Designing a nanobody against a Lentibacillus DUF2624 protein

The target is a DUF2624 domain-containing protein from Lentibacillus: MNDILKTIMMGKLKSLSEKELMGYARQYGFNLTQQEAQDMIAYIKQNQVDPFSEQGRTILFNDLASITDRQTAQKAERLFREIIKTYGIDHMF

The starting nanobody, numbered sequentially rather than by an antibody scheme, is: QVQLQESGGGLVQAGGSLRLSCAASGSVSSISIMGWYRQAPGKQREFVAISSPYGLVYAGSVKGRFTISRDNAKNTVYLQMNSLEPEDTAVYYCNVKQGGEYYWGQGTQVTVSA

The predicted pose of the binder on its target:
Amino acid sequence: MNDILKTIMMGKLKSLSEKELMGYARQYGFNLTQQEAQDMIAYIKQNQVDPFSEQGRTILFNDLASITDRQTAQKAERLFREIIKTYGIDHMF
Amino acid sequence: QVQLQESGGGLVQAGGSLRLSCAASGSVSSISIMGWYRQAPGKQREFVAISSPYGLVYAGSVKGRFTISRDNAKNTVYLQMNSLEPEDTAVYYCNVKQGGEYYWGQGTQVTVSA
Repeated sequence: MNDILKTIMMGKLKSLSEKELMGYARQYGFNLTQQEAQDMIAYIKQNQVDPFSEQGRTILFNDLASITDRQTAQKAERLFREIIKTYGIDHMF
Repeated sequence: QVQLQESGGGLVQAGGSLRLSCAASGSVSSISIMGWYRQAPGKQREFVAISSPYGLVYAGSVKGRFTISRDNAKNTVYLQMNSLEPEDTAVYYCNVKQGGEYYWGQGTQVTVSA
């Protein structure tokens, strides 16, 4: 059951557009440059990411900090934590 | 200010290898993020390989074929490109990020023929 939900969530993550990502960031209180959004989307689509494990999240947000900067990655991690808490799915992470 | 000078581009047959170098001058921090990006005709510029205090990051399309390395004493970053494919044809740009600023080189052309 959790595997089906994880598969759906990964599908949505892998299909995320640059425009959608910039919109979500703005909605949640930070701006991404076009270059940063392009780089984050390319990273997500071309690499295996595992947001469901602690190690996978550490790798993901460290890689995003390398791609953008430390402050941007910290904001993105905060957004992720707020989303999973808001939807009541933080038990899966 | 950081100034970047790339070298090592050229024409190579598929399956071949090239090594790009980027010498950075000026005030370059040892904790800066240095890397390589590329832009093919009609496409957006995309990251290729990045060296940061947090580790190394590669684009999925180049993993296992490209290797980034960095010599902090010389403020130089290298990109070893092996098993080149025609799809790797692009202008390759050196990039340095520090102090909230992005610095770009002029780019070096890499052309991979079938």

Nothing here is measured in a lab; every structure and every outcome is a computer prediction.

What does I33N do in the binder's CDR1, where Ile33 rests against the target's Ser66? The variant scores above the starting design and becomes the template for further changes. Asn33 hydrogen bonds to the backbone of Ser66, which suggests that an amide makes use of a polar group that isoleucine can only cover.

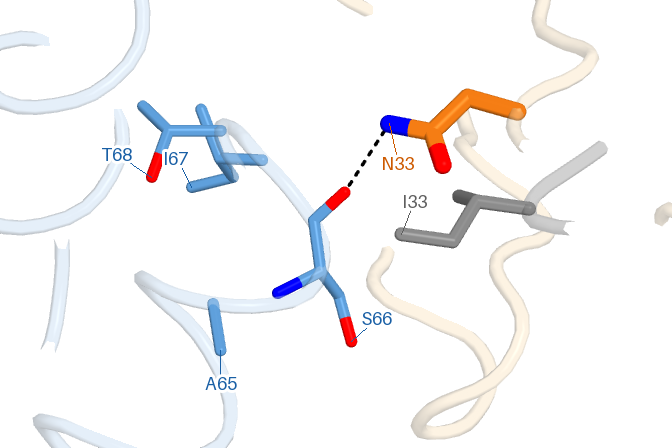
I33N, with the old side chain in gray, the new one in orange and target residues Ala65 to Thr68 in blue. Here and below, any dashes link polar atoms that lie close in one sampled model; the text counts only contacts that most of the models share.

In CDR2, Tyr54 lies against the target's Ala65, Asp69 and Arg70, so what happens when Y54F removes its hydroxyl? The change is expected to hurt and is dropped. Phe54 still meets Ala65 and Arg70 but trades Asp69 for the target's Ser66. The hydroxyl may suit this charged patch better than a bare ring does.

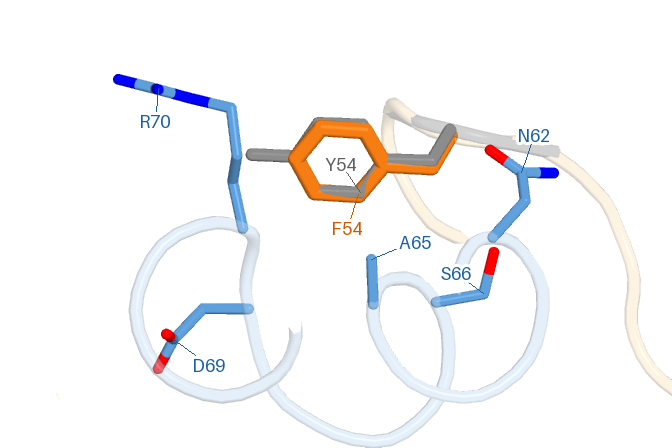
Y54F beside the target's Ala65, Ser66, Asp69 and Arg70.

How does V57N fare, replacing a CDR2 valine that touches the target's Tyr43, Asp63 and Ile67? It scores far below the template, and Val57 stays. The binder can no longer be placed reliably, so there are no new contacts to read. A polar amide is plausibly a poor match for this partly hydrophobic surface.

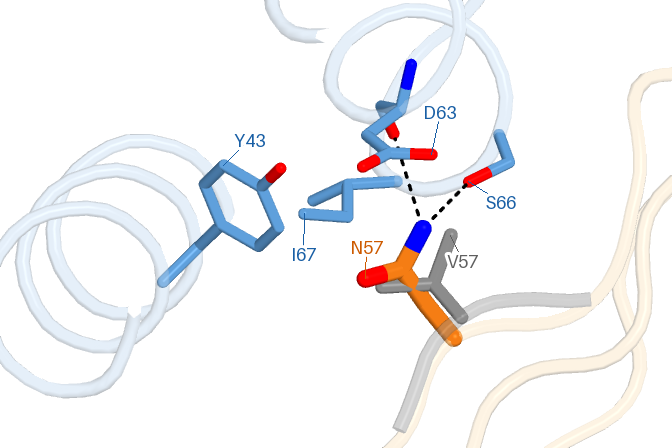
V57N among the target's Tyr43, Asp63, Ser66 and Ile67.

What about Y54L/V57G, which alters both the ring on the target's Ala65, Asp69 and Arg70 and the valine on its Tyr43, Asp63 and Ile67? The pair underperforms badly in silico and is set aside. No dependable arrangement of the complex emerges. Both side chains shrink, so lost packing is a reasonable guess, but neither change can be singled out.

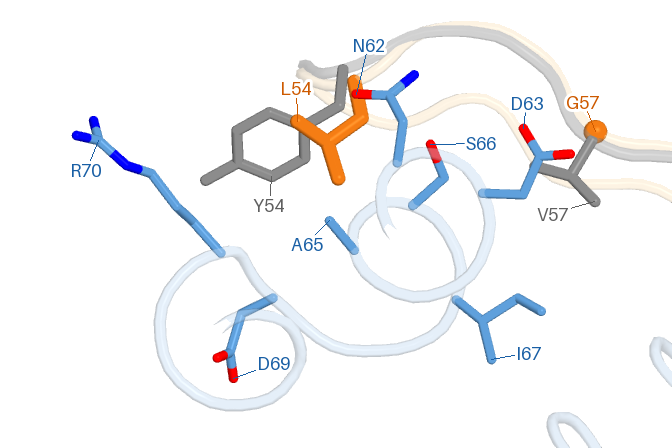
Y54L/V57G laid onto the template's pose, near the target's Asp63, Ala65, Ile67 and Arg70.

The binder's Ser52, in CDR2, sits against the target's Ser66 and hydrogen bonds to it; what follows from S52I? This change is expected to hurt greatly, and the template keeps its serine. The variant's position on the target is uncertain. Isoleucine has no hydroxyl to offer, and its branched bulk may not fit so close to the helix.

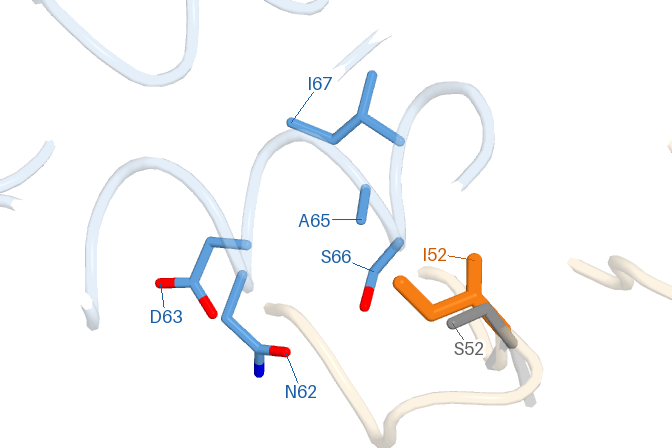
S52I laid onto the template's pose, with the target's Ser66 and its neighbors.

What is the effect of Y58K, at a CDR2 residue whose backbone hydrogen bonds to the target's Asn47? It scores below the template and is not kept. Lys58 only grazes Asn47. Since the original bond comes from the main chain, the tyrosine may act indirectly, by holding that stretch in position.

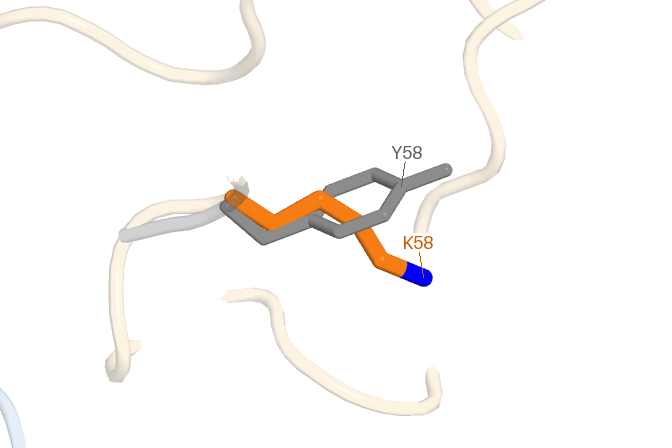
Y58K, with no target residue near enough to draw.

Gly55 in CDR2 only brushes the target's Ser66, so what does G55S do? The variant outperforms the template by a wide margin in silico and replaces it, carrying I33N along. Ser55 nestles against the target's Asn62 and hydrogen bonds to its backbone. It also bonds to the target's Asp63 and Ser66, reaching the latter through its own backbone as well. Nearby, the binder's Ile50 gains contact with Ser66, though a few other contacts fade. A small hydroxyl side chain seems just the size to tie this loop to the helix.

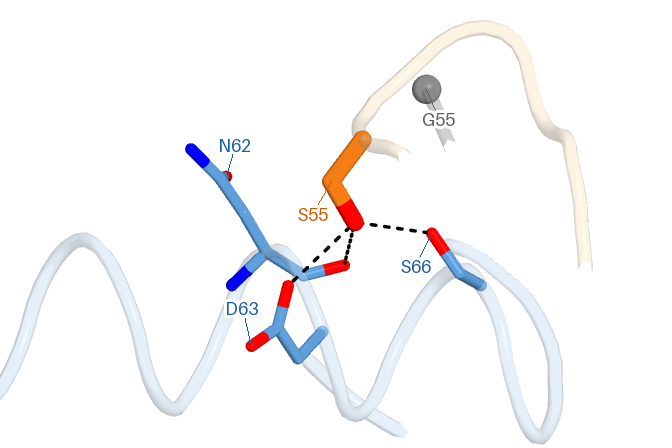
G55S with the target's Asn62, Asp63 and Ser66.

With the binder's Tyr54 now leaning on the target's Asn62, Ala65 and Arg70, how does Y54D compare? It scores below the template, so tyrosine remains. Asp54 forms a salt bridge with Arg70, but the ring's packing disappears and the binder's Ser55 loses bonds to the target's Asp63 and Ser66. The charge pair apparently does not repay those losses.

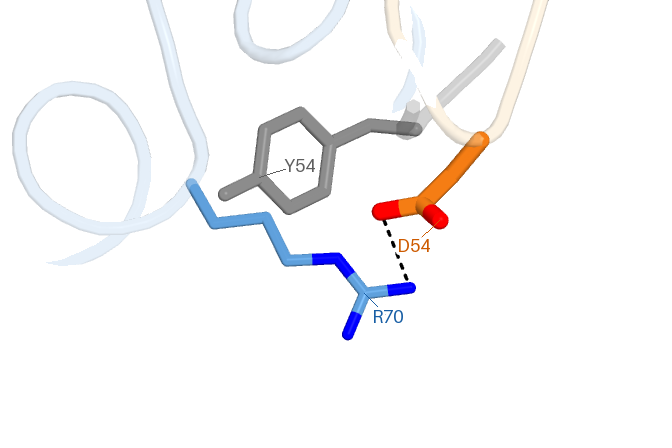
Y54D and the target's Arg70, with the old binder laid onto the new pose.

What if S52G removes the binder side chain that touches and hydrogen bonds to the target's Ser66? The variant underperforms in silico, and the template stands. Gly52 hardly reaches Ser66, and the binder's Ile50 loses touch with it too. The missing hydrogen bond and a more flexible loop could both contribute.

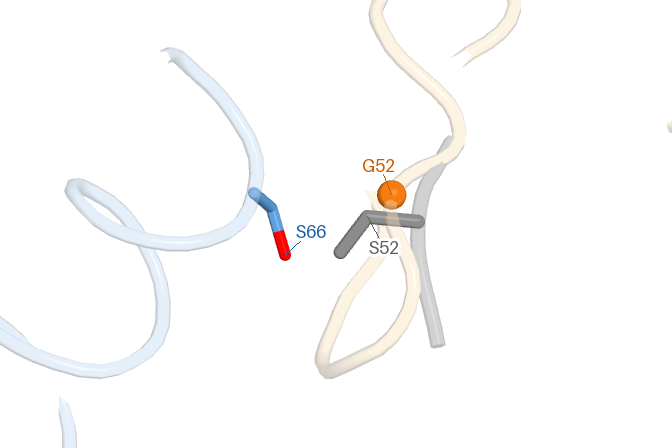
S52G next to the target's Ser66.

How does the design respond to S55R, at the binder serine bonded to the target's Asn62, Asp63 and Ser66? It scores far below the template, and Ser55 is retained. Arg55 touches Asn62 and makes a salt bridge with Asp63, but the bonds to Asn62 and Ser66 are gone. A long charged side chain probably cannot reproduce serine's close fit.

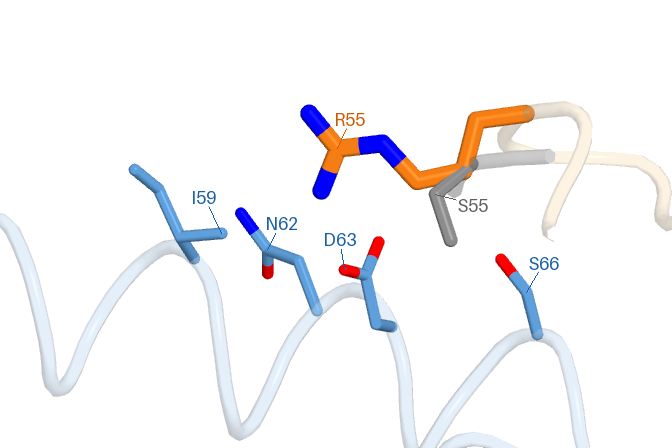
S55R among the target's Ile59, Asn62, Asp63 and Ser66.

What comes of Y54P, which puts proline where the binder's ring meets the target's Asn62, Ala65 and Arg70? It is expected to hurt severely and is discarded. Pro54 makes no consistent contact, while the binder's Ser52 and Ser55 lose hydrogen bonds to the target's Ser66 and Asp63, respectively. Proline's constrained backbone may distort the loop, adding to the cost of losing the aromatic ring.

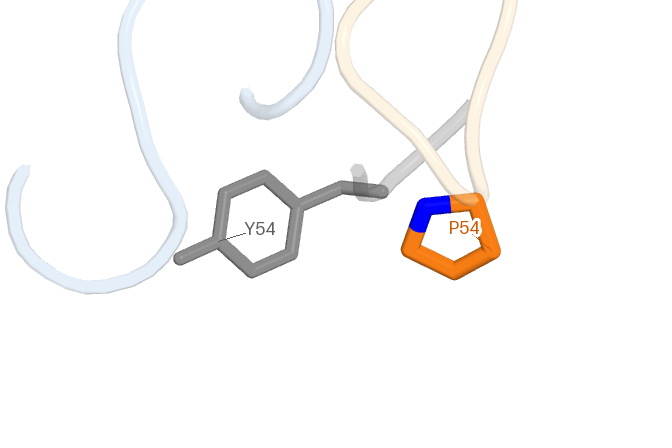
Y54P, with the old binder laid onto the new pose and no target residue close enough to draw.

The binder's Asn33 now bonds to the target's backbone at Ser66 and Thr68, while Tyr102 in CDR3 bonds to the target's Glu36 and the backbone of Ile67. What does N33Y/Y102W do? It underperforms heavily in silico, and neither change is kept. The prediction settles on no trustworthy pose. Two larger side chains may crowd these polar contacts, though their separate effects are unknown.

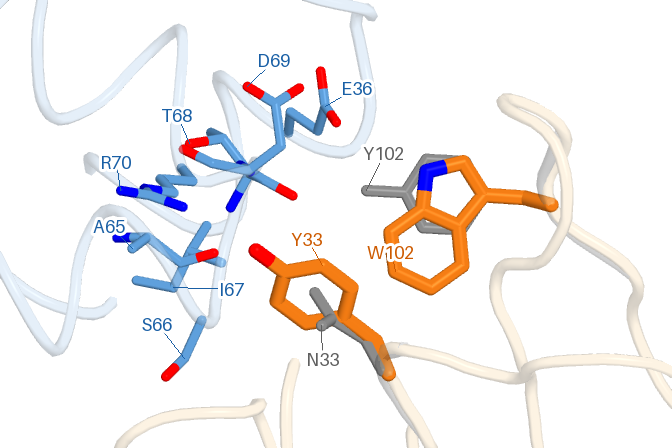
N33Y/Y102W laid onto the template's pose, near the target's Glu36, Ser66, Ile67 and Thr68.

Where does Y54V leave the binder, given the tyrosine's contacts with the target's Asn62, Ala65 and Arg70? The variant scores far below the template and goes no further. Of those partners, Val54 keeps only Asn62. Valine is probably too short to reach across to Arg70.

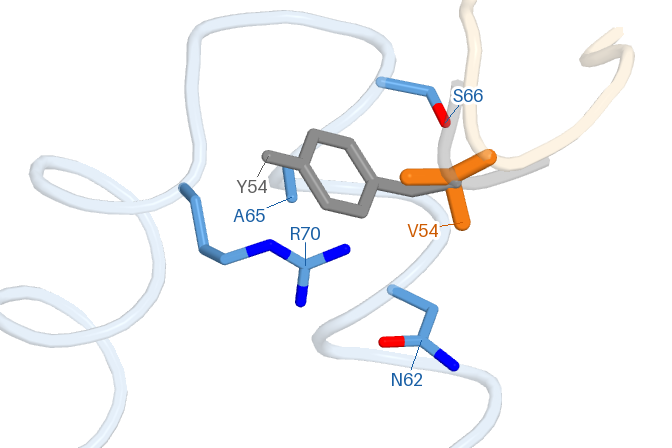
Y54V with the target's Asn62, Ala65, Ser66 and Arg70.

What happens with S52G/Y102R, which replaces the binder serine bonded to the target's Ser66 and the tyrosine bonded to its Glu36 and Ile67? The pair scores above the template, and both changes join I33N and G55S. Gly52 has little contact with Ser66, while Arg102 forms a salt bridge with Glu36 and keeps the bond to Ile67's backbone. Because S52G alone underperforms on the same template, the gain points to Y102R, probably through its charge pairing.

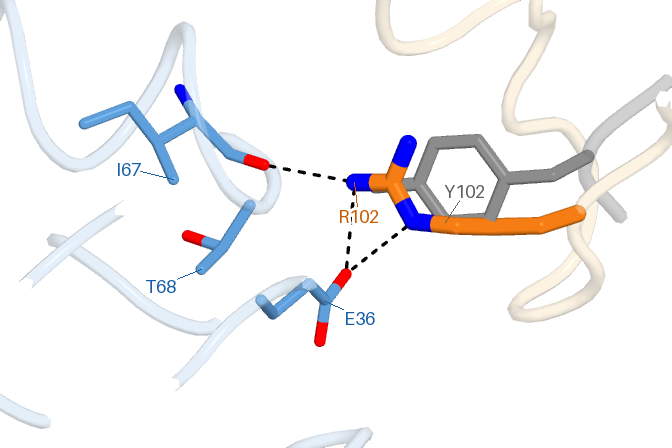
Y102R beside the target's Glu36, Ile67 and Thr68.

How does N33R/R102Y do, replacing the binder asparagine bonded to the target's Ser66 and Thr68 and the arginine that engages its Glu36 and Ile67? The combination is expected to hurt a great deal, so the template holds. Arg33 merely skims Ser66 and Ile67, and Tyr102 hydrogen bonds to Glu36 without a salt bridge. Losses at both sites likely matter, but their shares are unclear.

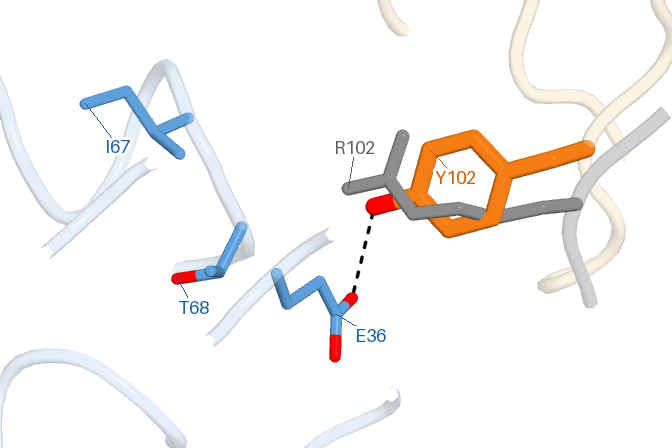
R102Y beside the target's Glu36, Ile67 and Thr68.

What about S32D, at a CDR1 serine in faint contact with the target's Thr68 and Asp69? It scores about level with the template and is not adopted. Asp32 rests against Asp69, bringing like charges together. Added contact may offset the repulsion, or this position may simply matter little.

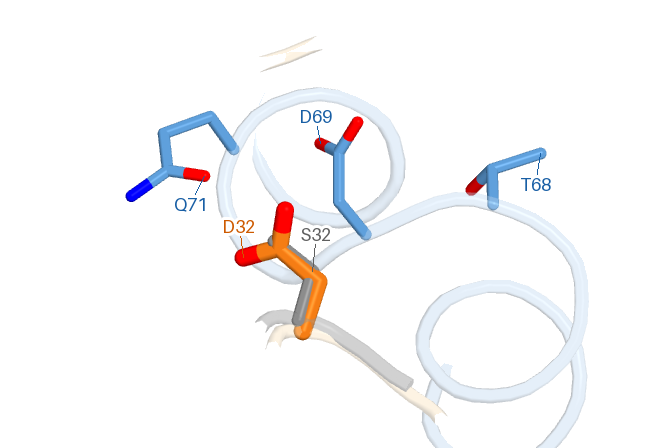
S32D near the target's Thr68, Asp69 and Gln71.

What does S55I make of the binder's hydrogen bonds from Ser55 to the target's Asn62, Asp63 and Ser66? The variant underperforms sharply in silico and is left behind. It has no reliable placement to inspect, but a bulky hydrocarbon side chain presumably suits these polar partners poorly.

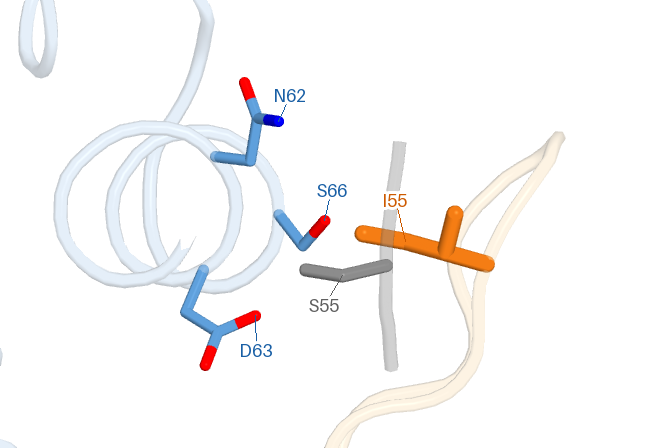
S55I with the target's Asn62, Asp63 and Ser66.

How does Y54H/S55N compare, exchanging the binder's ring on the target's Asn62, Ala65 and Arg70 along with the serine bonded to its Asn62, Asp63 and Ser66? It scores far below the template, which is unchanged. Asn55 still bonds to Asp63 and Ser66 but lacks serine's backbone interactions, and His54 finds no stable partner. Either loss, or both, could be responsible.

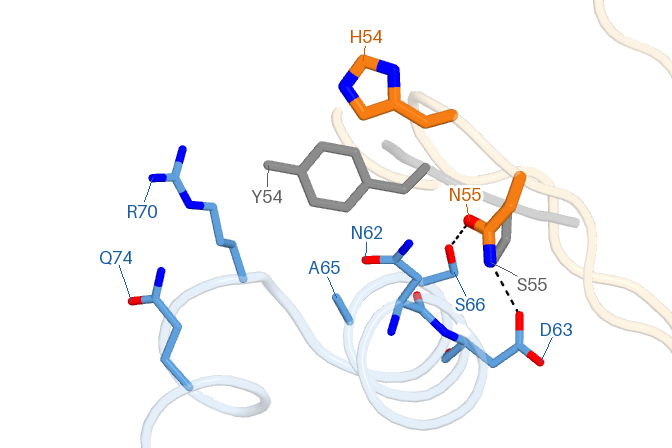
Y54H/S55N among the target's Asn62, Asp63, Ala65, Ser66 and Arg70.

What results from S55V, which puts valine in place of the binder serine bonded to the target's Asn62, Asp63 and Ser66? The change is expected to hurt substantially, and serine stays. The modelled complex is too uncertain to yield contacts. Valine is fairly small, but its branching and lack of a hydroxyl probably count against it.

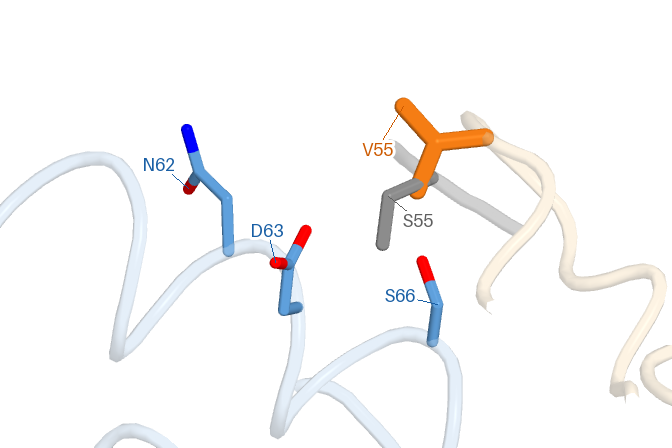
S55V with the target's Asn62, Asp63 and Ser66.

The best design overall is I33N/S52G/G55S/Y102R, which scores far above the start and has a confidently predicted interface: QVQLQESGGGLVQAGGSLRLSCAASGSVSSISNMGWYRQAPGKQREFVAISGPYSLVYAGSVKGRFTISRDNAKNTVYLQMNSLEPEDTAVYYCNVKQGGERYWGQGTQVTVSA

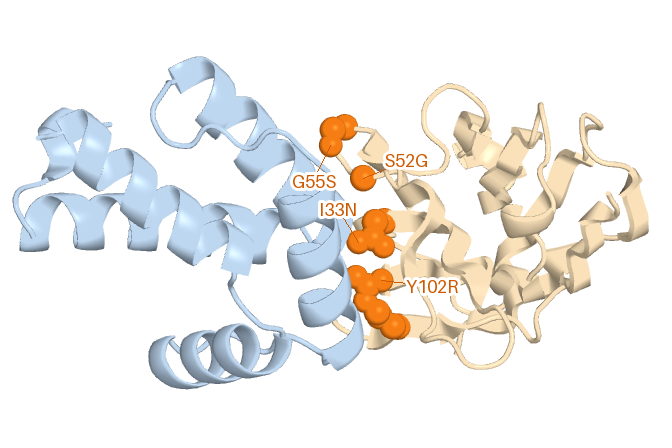
The final complex, with the target in pale blue, the binder in pale orange and the side chains that differ from the start as orange spheres.

The predictions favor a binder that fits closely along the target's helical stretch from Asn62 to Thr68 using compact polar side chains. Serine at binder position 55 gives the largest gain, and asparagine at 33 bonds to the target's backbone. Arginine is preferred at 102, opposite the target's Glu36. Tyrosine is the best residue tried at 54, where single replacements that still reach the target's Arg70 cost less than those that do not. Valine at 57 and tyrosine at 58 are worth keeping. Position 52 appears to need something small, though glycine there is no improvement by itself. The binder's framework also contributes, with Tyr37, Gln44, Arg45, Phe47 and Trp104 meeting the target between Gln35 and Tyr43, but no variant tests those positions.

The same predictions argue against long or branched side chains at binder position 55, bulk at 52, proline or valine at 54, and a polar amide at 57. Large residues at 33 look unfavorable too, although they appear only in paired changes. A new salt bridge is expected to help when the surrounding hydrogen bonds largely survive, as with Arg102, and to hurt when it comes at their expense, as with Asp54 and Arg55.